# A nanobody against a Shigella alpha-fimbriae chaperone

How does a binder recognize a surface on which charged, polar and hydrophobic groups lie side by side? This site on the alpha-fimbriae chaperone protein of Shigella presents lysines, asparagines and a leucine on strands, with an arginine, a tryptophan and an isoleucine in loops. Covering such a surface displaces water, and any polar group that is buried needs a new partner.

Target sequence: MQLTVSLIWGIVVSVPPQQPIAKLEVNAAQKLVNAGNQRLKILTIAYCKNNSKENCKIQTVNKNIFPGQERNLESISGYDKIVVKYNNWITKDNGEFELAVH

Starting nanobody: QVQLVESGGGLVQAGGSLRLSCAASGSTSNIYLMGWYRQAPGKQREVVATSDDDGSTYYADSVKGRFTISRDNDKNTVDLQMNNLKPEDTADYYCRANLIDRRGNVLDYWGQGTQVTVSS

Structure prediction before any mutation:
Amino acid sequence: MQLTVSLIWGIVVSVPPQQPIAKLEVNAAQKLVNAGNQRLKILTIAYCKNNSKENCKIQTVNKNIFPGQERNLESISGYDKIVVKYNNWITKDNGEFELAVH
Amino acid sequence: QVQLVESGGGLVQAGGSLRLSCAASGSTSNIYLMGWYRQAPGKQREVVATSDDDGSTYYADSVKGRFTISRDNDKNTVDLQMNNLKPEDTADYYCRANLIDRRGNVLDYWGQGTQVTVSS
């Protein structure tokens, strides 16, 4: 967390630090989007049907997705959701998002 | 299964240098991240430096310019060159490795630690 302080015409302006947001979304074009402000590494994507984890197809990705960047998904035909496992570059924590696909 | 073995810790005077080494053995395919963490007495464990499999490196602000991480993907080793050491660098130093196994599971491994003591 970083506090930025600026001087403008002899006054001190304190700007609150930006809150870290790790967020992934699937957009209307059915692409995976980094909707947060944190650099993430996409580790795996599981393509799943809502009614069974046993029907997931696992894709190993191991590629960065920077804030605002989009990445194509494999064919989503026959799947209802994806489970994206990721690593956060700054915090070093692993996490996951479950996202609907249409 | 992966084992991590650290070496290179010890006692050093302030201003001195040490080089830590960590070797990963076992099922080491697809290690995507290796790094060094430390824990001083009474404090939480903190990241010191990491090396991604794409060559990207990360350093905590407190060590930038003094520490250098290097990684050998063929040997699955990660070293930490620590220069201009200060008493506040005194801590247990731990190696960490993250990998994706052949089934797609994301796994996280830690070493046993090596002690670094910096005397004034």

Residues are numbered sequentially along each chain, not by an antibody scheme. All structures and outcomes here are computed predictions about the interface, not measurements. Each design makes one change to the reference, the best nanobody so far.

## 1. Tyr32 to His

In the nanobody's CDR1, Tyr32 rests against the target's Lys41 and Leu43. Histidine here is predicted to weaken binding greatly. The variant has no reliable placement, but its smaller, more polar ring probably covers these side chains less well.

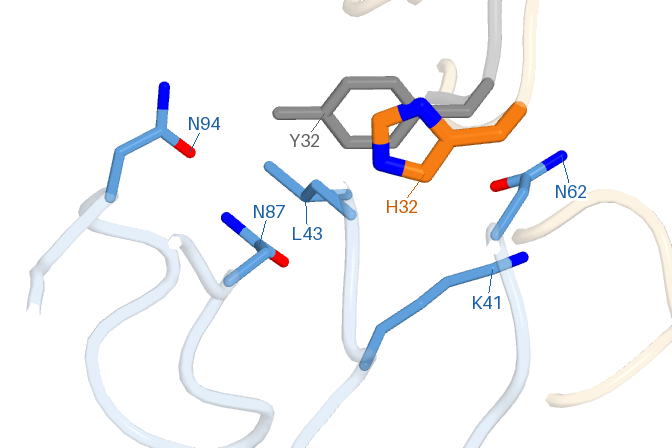
Tyr32 to His, with the old side chain gray, the new one orange and target residues, including Lys41 and Leu43, blue. Each close-up shows one of several predicted models, with close polar atoms joined by dashes; the text goes by what most predictions agree on, which may be fewer bonds.

## 2. Ile100 to Glu

Glutamate replaces Ile100 of CDR3, which contacts the target's Leu43 and Thr60. The design comes out far behind in the prediction, and its binding geometry is uncertain. A carboxylate is likely a costly substitute for hydrocarbon beside a leucine.

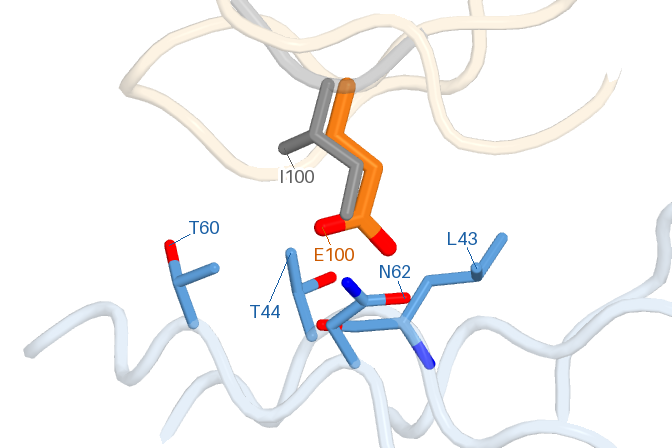
Ile100 to Glu, overlaid on the reference pose, with target Leu43 and Thr60.

## 3. Gly104 to Glu

Gly104, also in CDR3, only grazes the target's Thr44 and Ile58. Changing it to glutamate is expected to reduce affinity. No dependable pose emerges; the loop may need glycine's flexibility or small size.

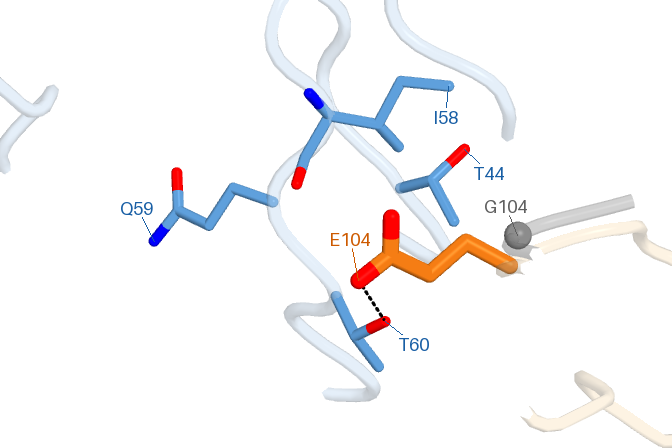
Gly104 to Glu near target Thr44, Ile58 and Thr60.

## 4. Asp52 to Glu

Asp52 of CDR2 forms a salt bridge with the target's Lys41 and lies against its Trp89. With glutamate, the modelled interface deteriorates sharply, and the nanobody cannot be placed with confidence. Since the charge is unchanged, the extra methylene presumably spoils a close geometric fit.

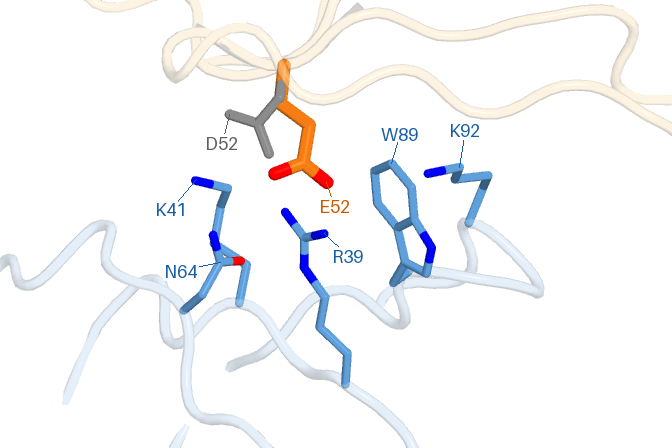
Asp52 to Glu among target Arg39, Lys41 and Trp89.

## 5. Tyr58 to Leu

Tyr58 of CDR2 lies across the target's Trp89, Ile90 and Lys92. Leucine here is predicted to strengthen binding, and this design becomes the reference.

Leu58 keeps the contacts with Trp89 and Ile90 but releases Lys92. Elsewhere, the nanobody's Ile100 reaches target Asn62, and its Val106 leaves target Lys85. A compact, branched hydrocarbon may fit the two hydrophobic loop residues better than a long phenol does.

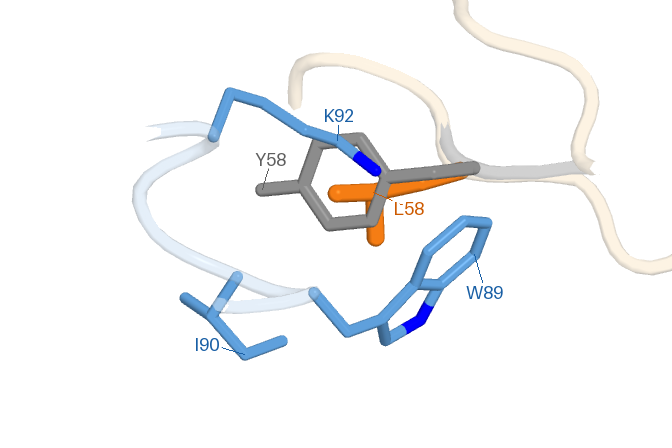
Tyr58 to Leu beside target Trp89, Ile90 and Lys92.

## 6. Asp53 to Leu

Asp53 of CDR2 pairs with the charge of target Lys41 and hydrogen-bonds to target Asn62. The leucine variant is expected to be a much weaker binder. Its pose is unresolved, but leucine can make neither interaction, which probably explains the loss.

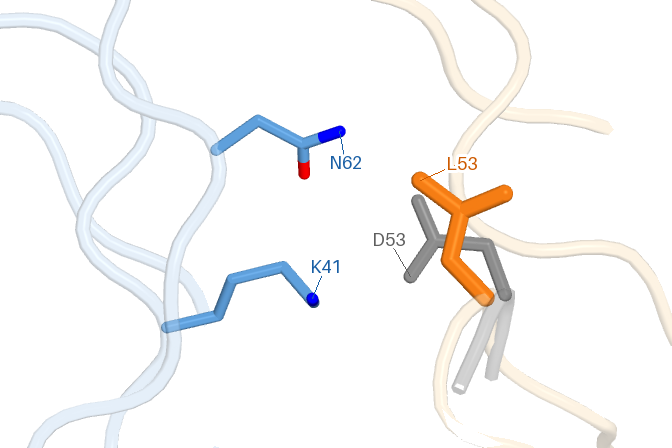
Asp53 to Leu, overlaid on the reference pose, with target Lys41 and Asn62.

## 7. Asp101 to Tyr

Tyrosine replaces Asp101, a CDR3 residue with no consistent target contact. The design comes out behind in the prediction. Tyrosine finds no lasting partner either, although the nanobody's Leu58 now meets target Lys92. These contacts do not explain the result.

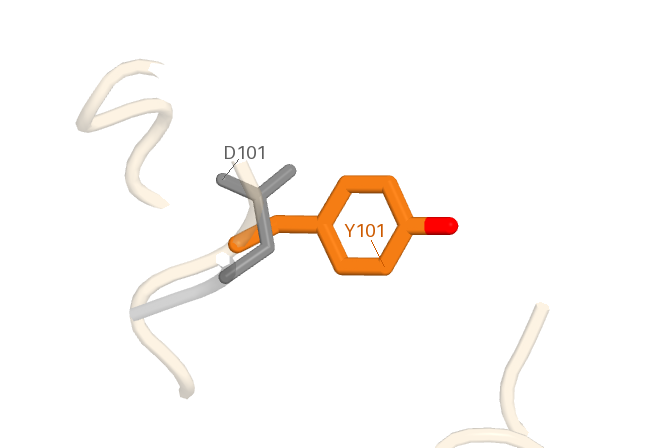
Asp101 to Tyr, with no target residue near enough to show.

## 8. Leu58 to Met

The nanobody's Leu58, seated against target Trp89 and Ile90, becomes methionine. The change is expected to reduce affinity, so leucine stays.

Met58 keeps both contacts and adds target Lys92. The nanobody's Tyr32 gains a hydrogen bond to target Asn94, and its Val106 returns to target Lys85. However, Tyr32 leaves target Lys41, and the nanobody's Asp52 loses both a salt bridge to target Arg39 and its contact with Trp89. The longer, flexible chain may shift the interface at its neighbors' expense.

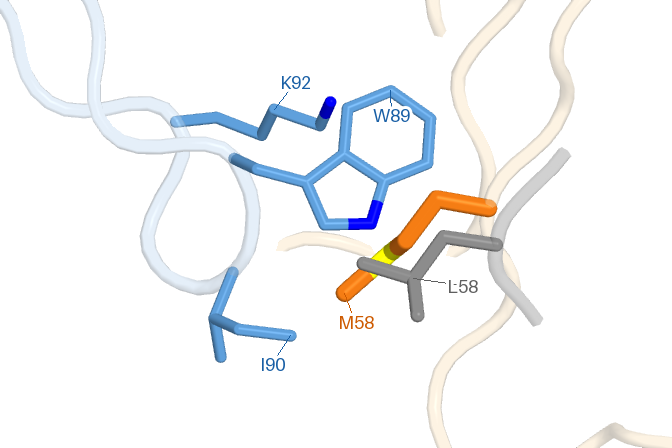
Leu58 to Met beside target Trp89, Ile90 and Lys92.

## 9. Asp53 to Pro

Proline takes the place of the nanobody's Asp53, the partner of target Lys41 and Asn62. This is predicted to weaken binding severely, and no trustworthy pose results. Proline removes the carboxylate and may also distort the CDR2 backbone.

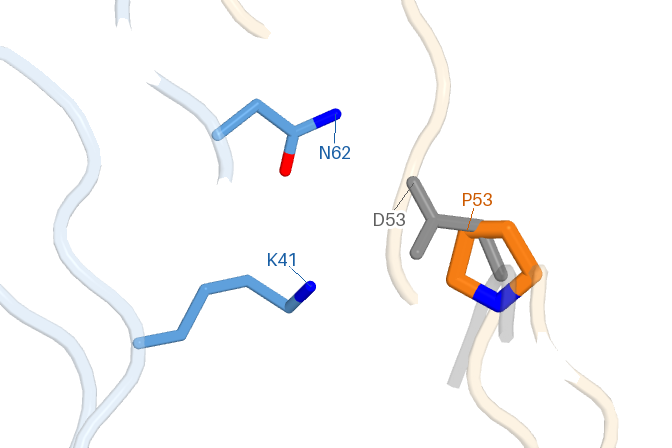
Asp53 to Pro, superimposed on the reference pose, with target Lys41 and Asn62.

## 10. Asp53 to Trp

The same aspartate, with its links to target Lys41 and Asn62, becomes tryptophan. The design falls far behind in the prediction and has no well-defined placement. A large aromatic surface apparently cannot stand in for a small charged group.

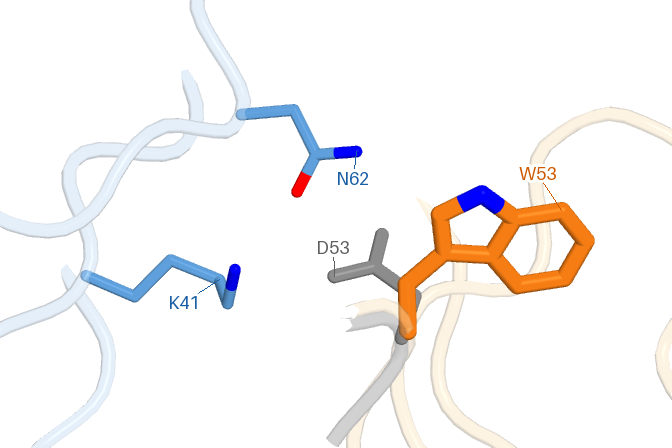
Asp53 to Trp, set on the reference pose, with target Lys41 and Asn62.

## 11. Leu33 to Glu

Leu33 of CDR1 makes only glancing contact with the target's Asn87, Trp89 and Lys92. With glutamate, the modelled interface improves, and the change joins Leu58 in the reference.

Glu33 lies against Lys92 and forms a salt bridge with it. The nanobody's Tyr37 and Leu58 also meet that lysine, and its Val106 regains target Lys85. Its Tyr32 loses target Asn87, and its Asp52 loses the bridge to target Arg39. The likely benefit is a polar side chain that engages a surface leucine left largely unused.

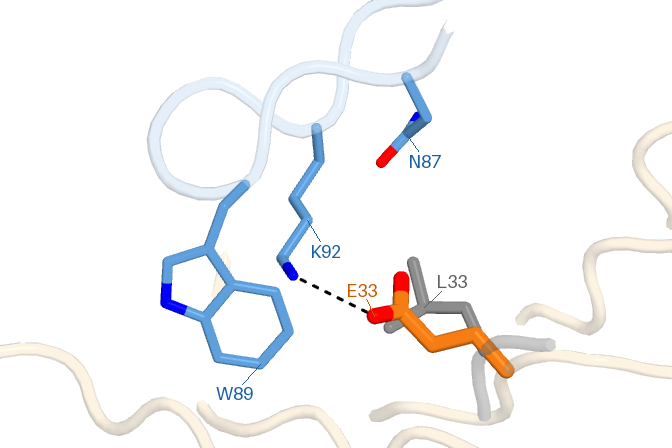
Leu33 to Glu near target Asn87, Trp89 and Lys92.

## 12. Thr57 to Asn

Thr57 of CDR2 just brushes target Trp89. Asparagine leaves predicted binding essentially unchanged and is not adopted. It touches Trp89 just as lightly, which suggests a peripheral position. The nanobody's Leu58 loses target Lys92 and its Asp108 loses a hydrogen bond to target Asn94, at no evident cost.

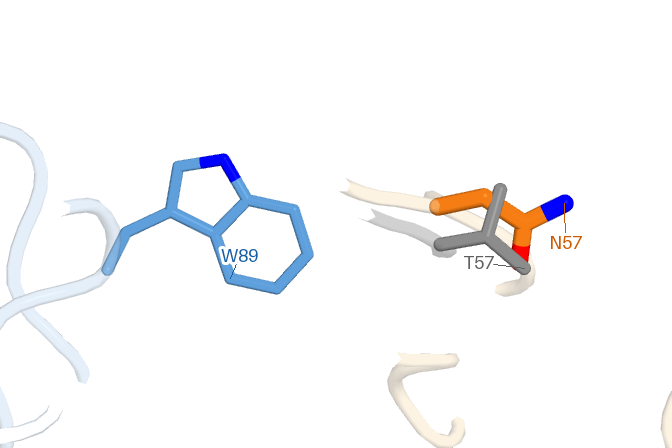
Thr57 to Asn beside target Trp89.

## 13. Arg96 to Val

Arg96 of CDR3 hydrogen-bonds to the backbone of target Lys92. Valine is expected to reduce affinity greatly, and the arrangement of the complex becomes uncertain. It cannot offer that side-chain bond, though losing arginine's bulk at the base of CDR3 may matter as much or more.

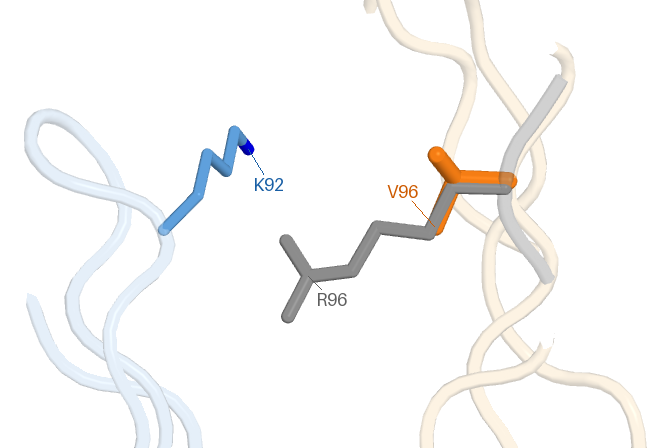
Arg96 to Val, overlaid on the reference pose, with target Lys92.

## 14. Asp53 to Pro, with Glu33 present

Proline again replaces the nanobody's Asp53, which still engages target Lys41 and Asn62. The modelled interface deteriorates markedly, with no credible pose. The salt bridge gained in CDR1 seems unable to compensate for this aspartate.

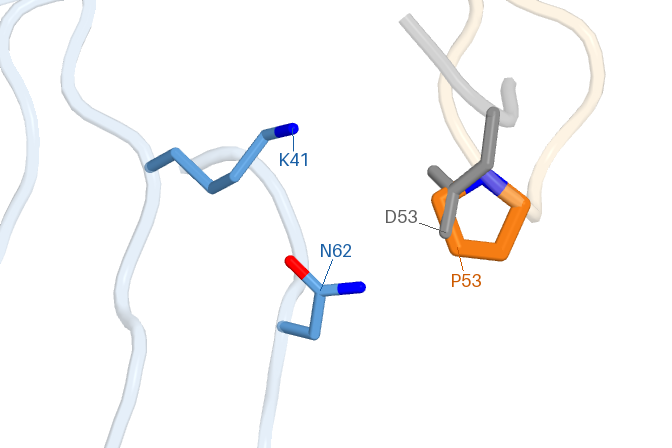
Asp53 to Pro near target Lys41 and Asn62.

## 15. Glu33 to Arg

Arginine reverses the charge of the nanobody's Glu33, which lies against target Lys92 in a salt bridge. The design comes out ahead in the prediction and becomes the reference.

Arg33 hydrogen-bonds to target Asn87 and rests against target Trp89. It also brings a like charge near Lys92, and the nanobody's Arg96 loses its bond to that residue's backbone. The new contacts plausibly outweigh these costs. Since both glutamate and arginine surpass leucine, reach and polar bonding appear to matter more here than the sign of the charge.

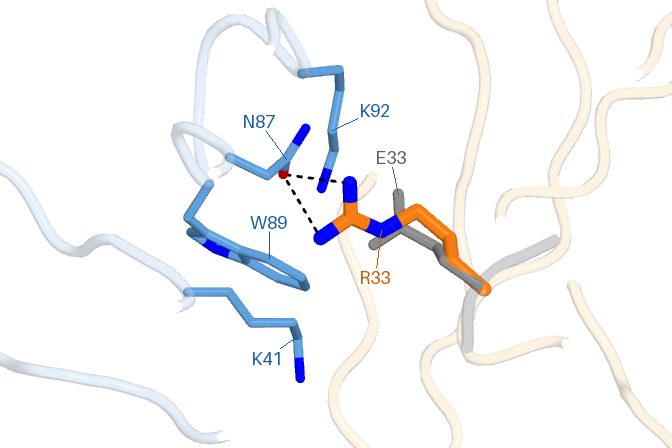
Glu33 to Arg among target Asn87, Trp89 and Lys92.

## 16. Gly104 to Glu, with Arg33 and Leu58 present

The nanobody's Gly104 now skims target Thr44, Ile58 and Thr60. The glutamate variant is expected to be a far weaker binder. Glu104 does settle against Ile58, but a charge beside that hydrophobic residue, or a less flexible loop, probably costs more than the contact returns.

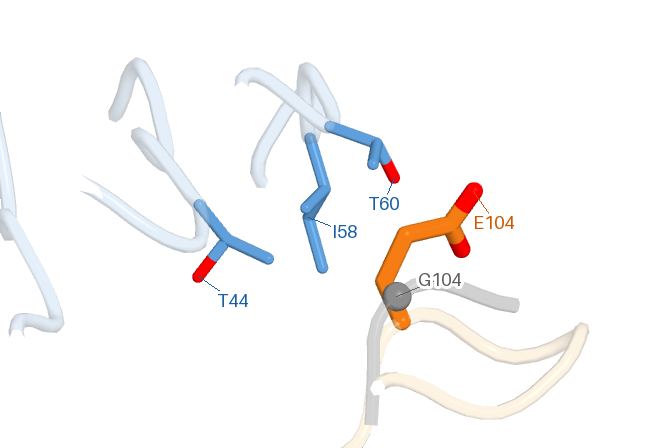
Gly104 to Glu beside target Thr44, Ile58 and Thr60.

## 17. Asp108 to Ser

Asp108 of CDR3 makes marginal contact with target Asn94. Serine is predicted to weaken binding. It has no persistent target partner; meanwhile the nanobody's Arg33 gains contact with target Lys92, and its Val106 loses target Lys85. Aspartate may help to position CDR3, although the contacts leave this open.

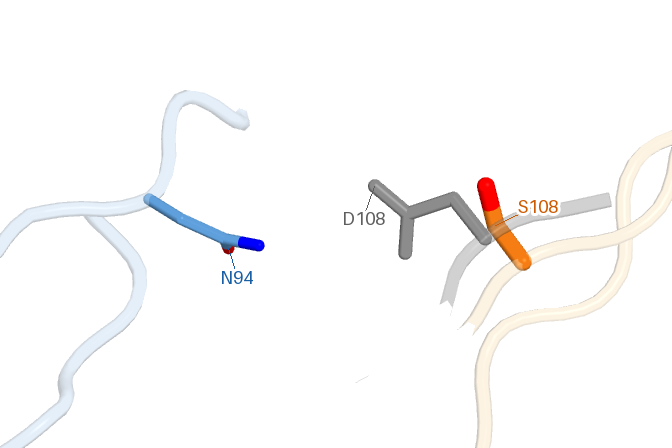
Asp108 to Ser near target Asn94.

## What the site favors

The best nanobody is design 15, which carries Leu33 to Arg and Tyr58 to Leu. It is expected to be a much stronger binder than the starting one, and its interface is predicted with confidence.

Final sequence: QVQLVESGGGLVQAGGSLRLSCAASGSTSNIYRMGWYRQAPGKQREVVATSDDDGSTLYADSVKGRFTISRDNDKNTVDLQMNNLKPEDTADYYCRANLIDRRGNVLDYWGQGTQVTVSS

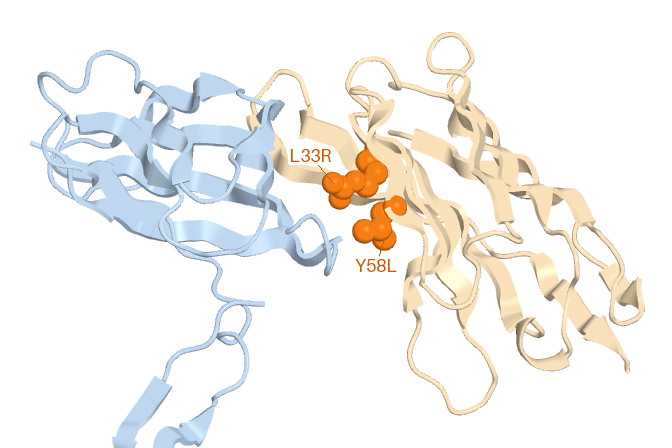
The final complex, with the target pale blue, the nanobody pale orange and the changed side chains as orange spheres.

The predictions favor short acidic side chains in CDR2. In the final model, the nanobody's Asp52 pairs with target Lys41, and its Asp53 hydrogen-bonds to target Asn62. Its Asp54 engages target Arg39, Lys41 and Asn64, while its Thr50 and Ser56 add hydrogen bonds, though these three positions are untested.

Around this polar center, the predictions favor fitted hydrophobic contacts: the nanobody's Tyr32 and Ile100 over target Leu43, joined by the untested Val106, and a compact leucine at 58 against target Trp89 and Ile90. Nanobody position 33 does best with a long polar side chain, arginine among those tried, reaching target Asn87 and Trp89.

In the nanobody, the predictions argue against lengthening Asp52, making position 53 nonpolar, shrinking Tyr32 to histidine, or placing glutamate at 100 or 104. They also favor keeping Arg96, Asp101 and Asp108, CDR3 residues that may matter more than their sparse target contacts suggest.